# Reshaping an antibody interface against archease

A glutamate on a helix of the target protein, archease, meets four residues of the starting antibody at once. Around it lie an exposed strand edge, a patch of aliphatic side chains and several charged loop residues.

Target sequence: MRYEEIEHTADVGIRAYGSTLNELFANAAEGMFSLIADLDSVKPVGEIEVRLAAEDIPTLMLRWLSEILYIHETQRLLLAAFDVQVDGTSLRGRARGEAIDKKRHELKLVIKAVTRHRLSVDPQKGIAEVIFDI

Starting antibody Fv: VH: QITLKESGPTLVKPTQTLTLTCTFSGFPEDPGRVAISWIRQPPGKALEWLASIFNIYITAYNPSLKSRLTVTKDTSKNQVVLTMTNMDPVDTATYYCARLEGPILAYWGQGTLVTVSS VL: DIQMTQSPSSLSTSVGDRVTITCRASQDISDYLAWYQQKPGKAPKLLIYDADDLQSGVASRFSGSGSGTDFTFTISSLQPEDVATYFCQQYFLLPLTFGQGTKLEIK

Modelled complex:
Amino acid sequence: MRYEEIEHTADVGIRAYGSTLNELFANAAEGMFSLIADLDSVKPVGEIEVRLAAEDIPTLMLRWLSEILYIHETQRLLLAAFDVQVDGTSLRGRARGEAIDKKRHELKLVIKAVTRHRLSVDPQKGIAEVIFDI
Amino acid sequence: QITLKESGPTLVKPTQTLTLTCTFSGFPEDPGRVAISWIRQPPGKALEWLASIFNIYITAYNPSLKSRLTVTKDTSKNQVVLTMTNMDPVDTATYYCARLEGPILAYWGQGTLVTVSS
Amino acid sequence: DIQMTQSPSSLSTSVGDRVTITCRASQDISDYLAWYQQKPGKAPKLLIYDADDLQSGVASRFSGSGSGTDFTFTISSLQPEDVATYFCQQYFLLPLTFGQGTKLEIK
């Protein structure tokens, strides 16, 4: 299992699984977009590159998810495939997807923001948890 | 007033590296959020998209040219820089930078002709 | 990659005439289609986006229609200042791709 949805009261989020930080970050991104749309309908053909740094790993996860969410909002893109390399608190990523096509894509939630609320990244347990503002 | 201006060499020899600068001003957004694309037009031919930089963190490249291209942004100077390695006479073109509003190339610079010749 | 094919490649007509230019995409691009005007020695100017939306400051004689694979650009009454090359561009998939252009002239 790479991720699953979690619910708590009015909050929506994901729990991502992975044996490395690379997997945790990639699977968290896929989990976030799976809340936004049915990813089986998304052709991962157009590619963007992401380069980020942060002061610590939880902040790096926040920036990672926030920036690809921003691209989704501003460029009208659905991202469905992710390749991530984490080195210290720096990240290089590739994300692949296509433009939103309401005829083919089933849109689900609108995510307003990625939050710090109960944000955790634990590579030893192989778990990350992220809560979204909707 | 919104402006975009391309600058750099107009003549480059084969195998050399081209460096072009797009200087932008007059946009109300934070310079880090001003998305810029590079597009070229060979004489008498169709426009070809080269790359986009959506912010200092995120870029996209034309796959056919990706190994030769790098785009960076310097927000302190309101500049986007294109580097294209191993230039060849077929790369002779007018090079434009353009401002993306969402996915749409809304405002274009005047362009700069780059000739690749020995 | 998505190929954009324009027709005709050139067109010569009279002031006041209705002008129609077509653009065909090699696959469904929804309405992610823009039209540009380019005068000699000048940068392209955006006229139409999202297939049928007029860019701010563009004259109402310009219009666009279509979705999917077939798109049409229209000038309802040709003016002398409309002499230019017109081309379409898709932004549904990267790489962004452009039509080869239609050169419009006055008889």

All structures and changes in binding described here come from computational prediction, with nothing measured at the bench. Numbering is sequential along each chain. Antibody residues are always marked VH or VL, and unmarked residues belong to archease.

## VH tyrosine 57 to tryptophan, VH alanine 60 to tyrosine

In CDR-H2, VH Tyr57 pairs its backbone with Arg51 and touches Leu52 and Glu67, while VH Ala60 rests on Ile48. Predicted affinity falls sharply from the starting level. No reliable binding pose emerges, perhaps because the larger side chains crowd the strand edge.

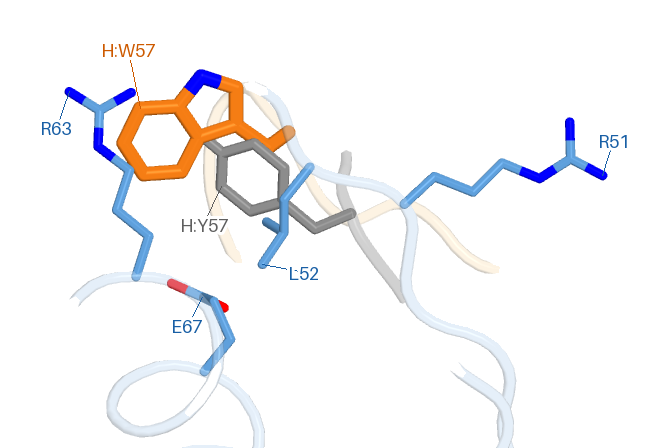
VH tyrosine 57 (gray) to tryptophan (orange), with the target's Arg51, Leu52 and Glu67 in blue. In every panel, a dashed line is a polar contact in that particular model; a bond that most other predictions lack is treated as absent in the text.

## VH proline 103 to threonine, VL aspartate 28 to tryptophan

VH Pro103 in CDR-H3 leans on Arg76, and VL Asp28 in CDR-L1 forms a salt bridge with Lys103 near the like-charged Asp101. This candidate comes out far behind in the prediction. VH Thr103 shifts to Gln75, and VL Trp28 only grazes the target, probably a poor return for the lost contacts.

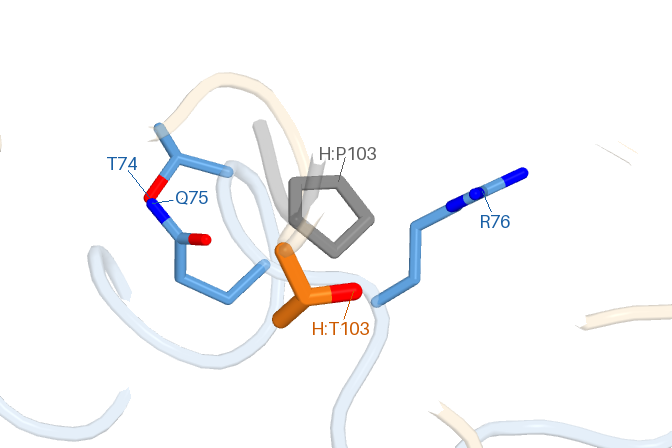
VH proline 103 to threonine, beside Gln75 and Arg76.

## VL phenylalanine 92 to tyrosine

VL Phe92 in CDR-L3 lies against Ala99 and shares a backbone hydrogen bond with it. Predicted affinity rises, making this the running best. VL Tyr92 keeps both contacts and adds hydrogen bonds to Glu98 and Arg104. Its hydroxyl likely engages these charged neighbors without disturbing the ring's fit.

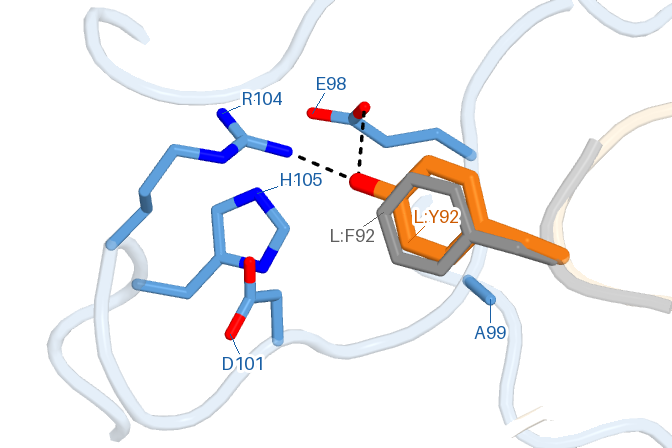
VL phenylalanine 92 to tyrosine, among Glu98, Ala99 and Arg104.

## VH arginine 33 to lysine, VL leucine 96 to tryptophan

VH Arg33 in CDR-H1 forms a salt bridge with Glu67 and touches Tyr70; VL Leu96 in CDR-L3 has no stable target contact. The pair outperforms the running best in silico and is kept. VH Lys33 merely brushes Tyr70, as VL Trp96 does Gln75, while VL Ser30 now meets Asp101. With a salt bridge gone, these contacts do not readily explain the gain.

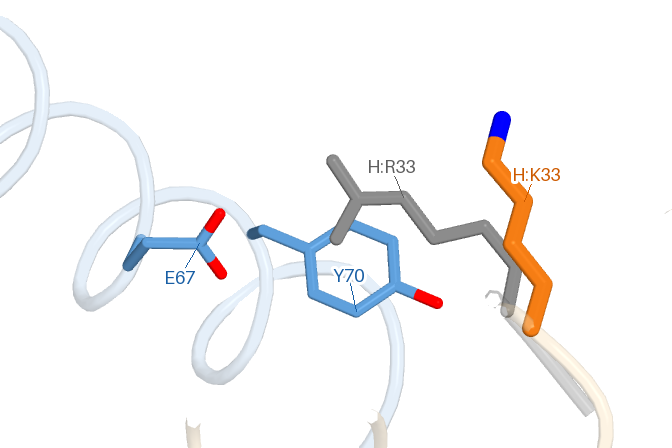
VH arginine 33 to lysine, near Glu67 and Tyr70.

## VH lysine 33 to arginine, VL tyrosine 92 to phenylalanine

VH Lys33 skims Tyr70, and VL Tyr92 bonds to Glu98, Ala99 and Arg104. With both reverted, predicted affinity falls. The Glu67 salt bridge returns, but VL Phe92 retains only packing against Ala99. The earlier single replacement suggests that the missing hydroxyl contributes.

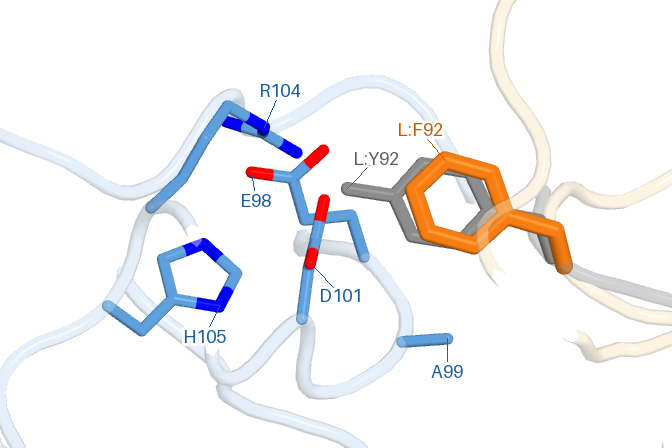
VL tyrosine 92 to phenylalanine, facing Glu98, Ala99 and Arg104.

## VL serine 30 to glutamate, VL tyrosine 32 to phenylalanine

In CDR-L1, VL Ser30 touches Asp101, while VL Tyr32 nestles against Arg76, Ala99 and Ile100, hydrogen bonding to the Ile100 backbone. The candidate underperforms badly in silico. VL Glu30 puts negative charge beside Asp101, and VL Phe32 loses the Ile100 bond; either could be costly.

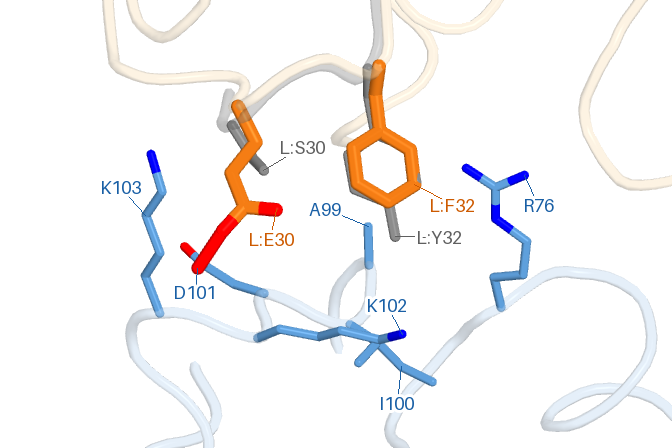
VL serine 30 to glutamate and tyrosine 32 to phenylalanine, near Arg76, Ile100 and Asp101.

## VH isoleucine 58 to arginine, VH proline 103 to glutamate

VH Ile58 in CDR-H2 sits among Ile48, Glu67 and Ile71, and VH Pro103 contacts Arg76. Predicted affinity drops steeply, and the complex cannot be modelled with confidence. Forcing a long, charged side chain between two isoleucines is one plausible cause.

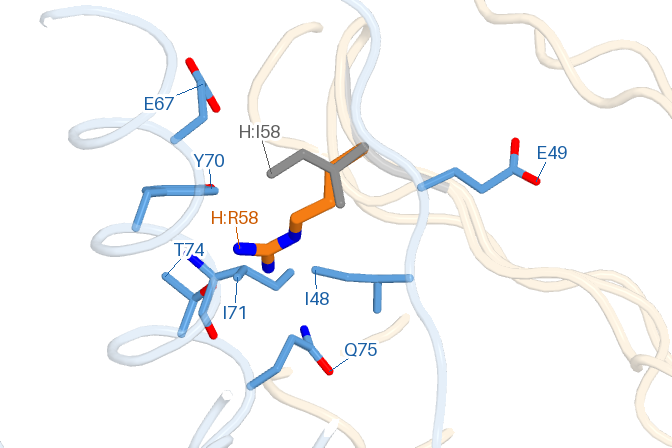
VH isoleucine 58 to arginine, overlaid on the earlier pose near Ile48, Glu67 and Ile71.

## VH threonine 59 to proline, VL tyrosine 92 to leucine

VH Thr59 pairs backbones with Glu49, while VL Tyr92 engages Glu98, Ala99 and Arg104. The prediction puts this candidate far behind, with no dependable pose. Proline lacks the amide hydrogen used in strand pairing and leucine has no hydroxyl, so both regions may suffer.

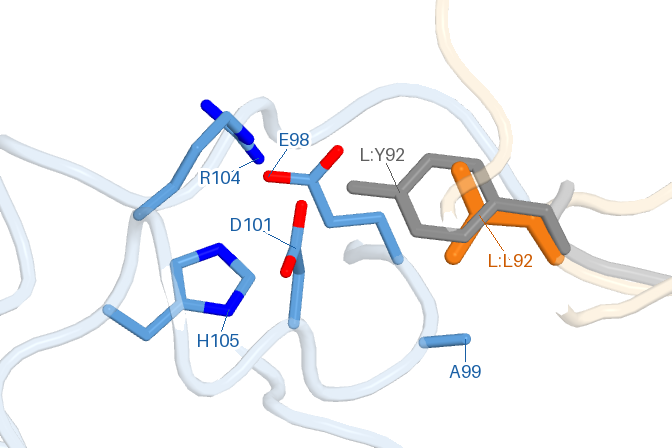
VL tyrosine 92 to leucine, overlaid on the earlier pose near Glu98 and Arg104.

## VH glycine 102 to glutamate, VL leucine 93 to tyrosine

The backbone of VH Gly102 in CDR-H3 bonds to Gln75, and VL Leu93 touches Val45 and Glu98. A large fall in predicted affinity follows. VL Tyr93 keeps the same partners, but VH Glu102 bonds to Arg76 instead, and VH Pro103 moves from Arg76 to Gln75. This rearrangement may be the cost.

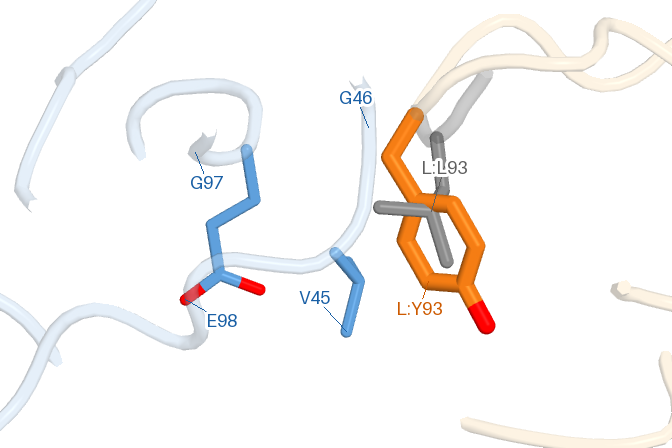
VL leucine 93 to tyrosine, beside Val45 and Glu98.

## VH phenylalanine 54 to threonine, VL aspartate 50 to tryptophan

VH Phe54 in CDR-H2 covers Ile71 and Gln75, and VL Asp50 in CDR-L2 forms a salt bridge with Arg76. In silico, the pair underperforms heavily and leaves the pose uncertain. Losing hydrophobic cover and a charge partner together is probably too much.

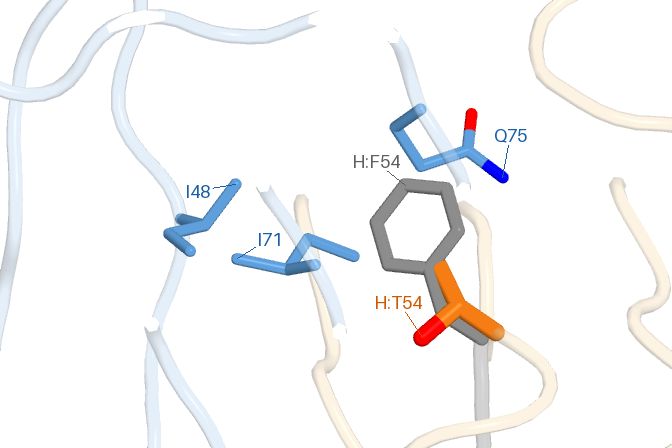
VH phenylalanine 54 to threonine, overlaid on the earlier pose near Ile71 and Gln75.

## VH phenylalanine 54 to methionine, VH threonine 59 to lysine

VH Phe54 lies on Ile71 and Gln75, while VH Thr59 holds the Glu49 backbone. This candidate comes out behind in the prediction. Both new residues preserve those contacts, yet VL Tyr92 and VL Leu93 lose their packing against Glu98, hinting at a shift across the interface.

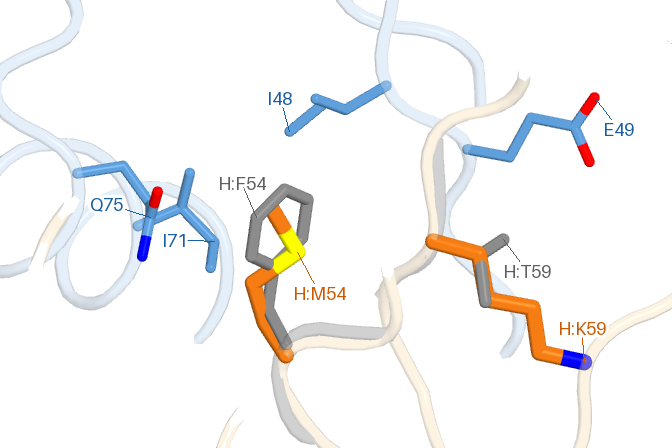
VH phenylalanine 54 to methionine and threonine 59 to lysine, with Glu49, Ile71 and Gln75.

## VH tyrosine 61 to arginine, VL leucine 94 to aspartate

Along the target strand, VH Tyr61 touches Glu49 and VL Leu94 touches Gly46. Predicted affinity falls. VH Arg61 gains a salt bridge to Glu49 and VL Asp94 bonds to the Glu47 backbone, but VH Lys66 loses its own Glu49 bridge and VH Ala60 leaves Ile48. The new contacts seem to displace useful ones.

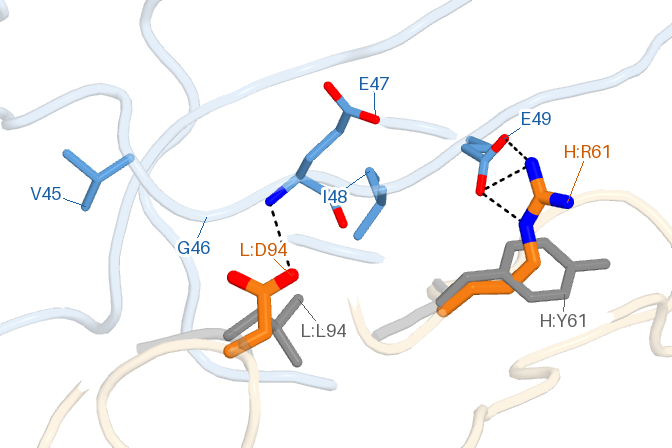
VH tyrosine 61 to arginine and VL leucine 94 to aspartate, along Gly46, Glu47 and Glu49.

## VH lysine 33 to phenylalanine, VH isoleucine 58 to asparagine

VH Lys33 hardly reaches Tyr70, whereas VH Ile58 fits against Ile48, Glu67 and Ile71. The candidate trails far behind in the prediction, without a trustworthy pose. Asparagine may be too polar for the isoleucines, or the new ring may not fit.

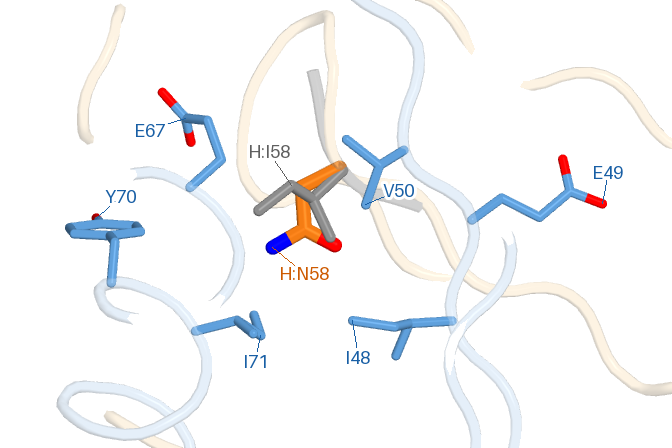
VH isoleucine 58 to asparagine, overlaid on the earlier pose near Ile48 and Ile71.

## VH glycine 102 to threonine

VH Gly102 contacts Gln75 through a backbone hydrogen bond. With this replacement alone, predicted affinity falls sharply. The bond disappears, VH Thr102 takes over the Arg76 contact from VH Pro103, and VL Ser30 leaves Asp101. As with glutamate here, a side chain appears to distort a loop suited to glycine.

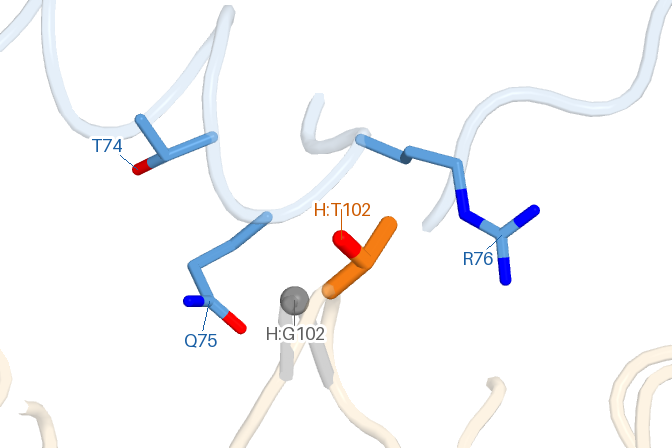
VH glycine 102 to threonine, next to Thr74, Gln75 and Arg76.

## VH threonine 59 to tyrosine, VL serine 30 to glutamine

VH Thr59 pairs with Glu49, and VL Ser30 rests against Asp101. This candidate greatly underperforms in silico. The backbone pairing survives and VL Gln30 adds a hydrogen bond to Asp101, so the contacts leave the loss unexplained.

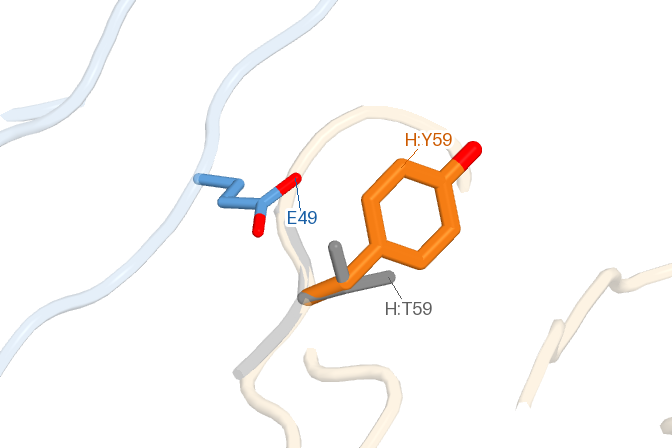
VH threonine 59 to tyrosine, opposite Glu49.

## VH asparagine 55 to threonine, VH isoleucine 58 to threonine

VH Asn55 hydrogen bonds to Glu67, and VH Ile58 contacts Ile48, Glu67 and Ile71. Predicted affinity rises, and both replacements join the running best. Each threonine bonds to Glu67; VH Thr55 also touches Tyr70, and VH Thr58 meets Ile48, Val50 and Ile71. Threonine likely suits this mixed surface by offering a hydroxyl to the carboxylate and a methyl group to its nonpolar neighbors.

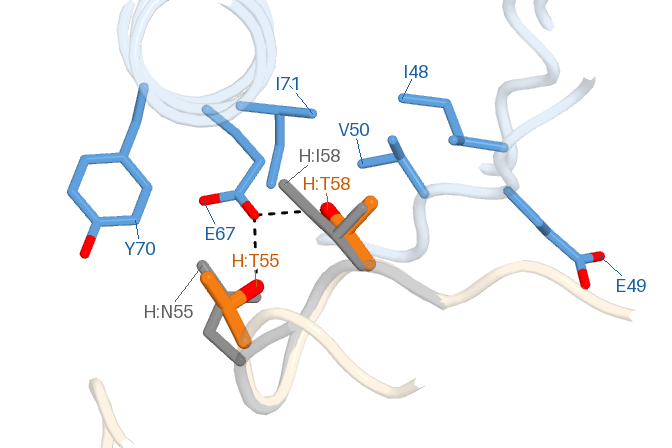
VH asparagine 55 and isoleucine 58 to threonine, around Ile48, Glu67 and Tyr70.

## VH threonine 55 to asparagine, VH threonine 59 to arginine

VH Thr55 engages Glu67 and Tyr70, and VH Thr59 pairs with Glu49. Predicted affinity holds about level, so the running best stays. VH Asn55 keeps only the Glu67 bond, while VH Arg59 retains the pairing and lies against the like-charged Arg51. VH Thr58 may therefore matter more than VH Thr55, though the arginine clouds that comparison.

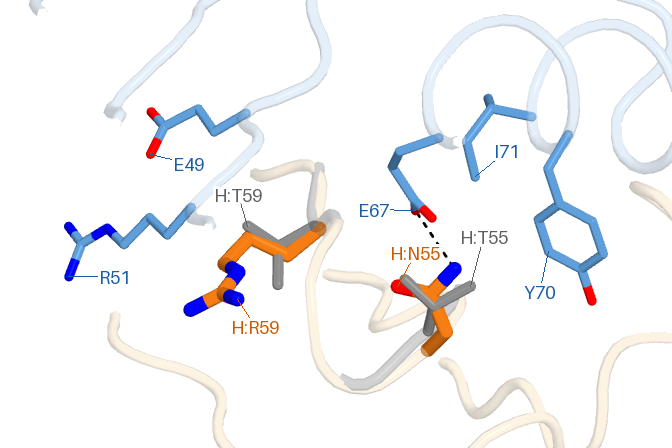
VH threonine 55 to asparagine and threonine 59 to arginine, with Glu49, Arg51 and Glu67.

## What archease asks of a binder

The best design carries VH Lys33, VH Thr55, VH Thr58, VL Tyr92 and VL Trp96, and comes out far ahead of the start in the prediction, with a confidently modelled interface.

Final sequence: VH: QITLKESGPTLVKPTQTLTLTCTFSGFPEDPGKVAISWIRQPPGKALEWLASIFTIYTTAYNPSLKSRLTVTKDTSKNQVVLTMTNMDPVDTATYYCARLEGPILAYWGQGTLVTVSS VL: DIQMTQSPSSLSTSVGDRVTITCRASQDISDYLAWYQQKPGKAPKLLIYDADDLQSGVASRFSGSGSGTDFTFTISSLQPEDVATYFCQQYYLLPWTFGQGTKLEIK

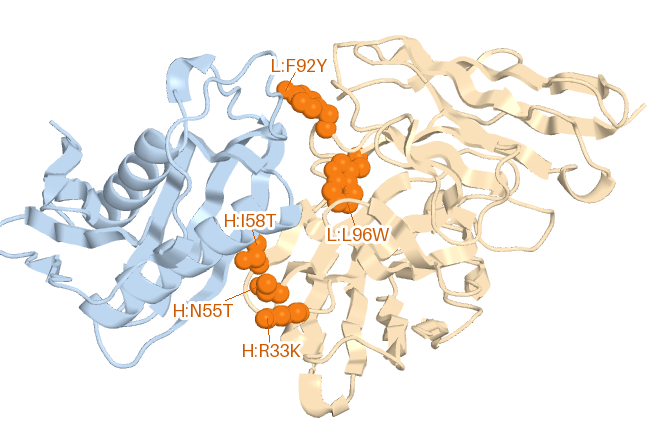
The final complex, with archease pale blue, the antibody pale orange and the replaced side chains as orange spheres.

The predictions favor a CDR-H2 that pairs with the strand edge at Arg51 and Glu49 through the backbones of VH Tyr57 and VH Thr59. Beside it, they favor VH Phe54 over Ile71 and small hydrogen bond donors for Glu67 at VH positions 55 and 58, with some nonpolar surface at the latter. In CDR-H3, VH Gly102 keeps its backbone on Gln75.

On VL, the favored arrangement uses aromatic rings with hydroxyls: VL Tyr92 for Glu98 and Arg104, and VL Tyr32 for the Ile100 backbone. VL Asp50 supplies the countercharge to Arg76.

The clearest thing to avoid is a side chain at VH position 102. Paired replacements also argue, less directly, against proline at VH position 59, extra bulk at VH positions 57 and 60, arginine or asparagine at VH position 58, and more negative charge beside Asp101. An added hydrogen bond or salt bridge does not by itself ensure higher predicted affinity.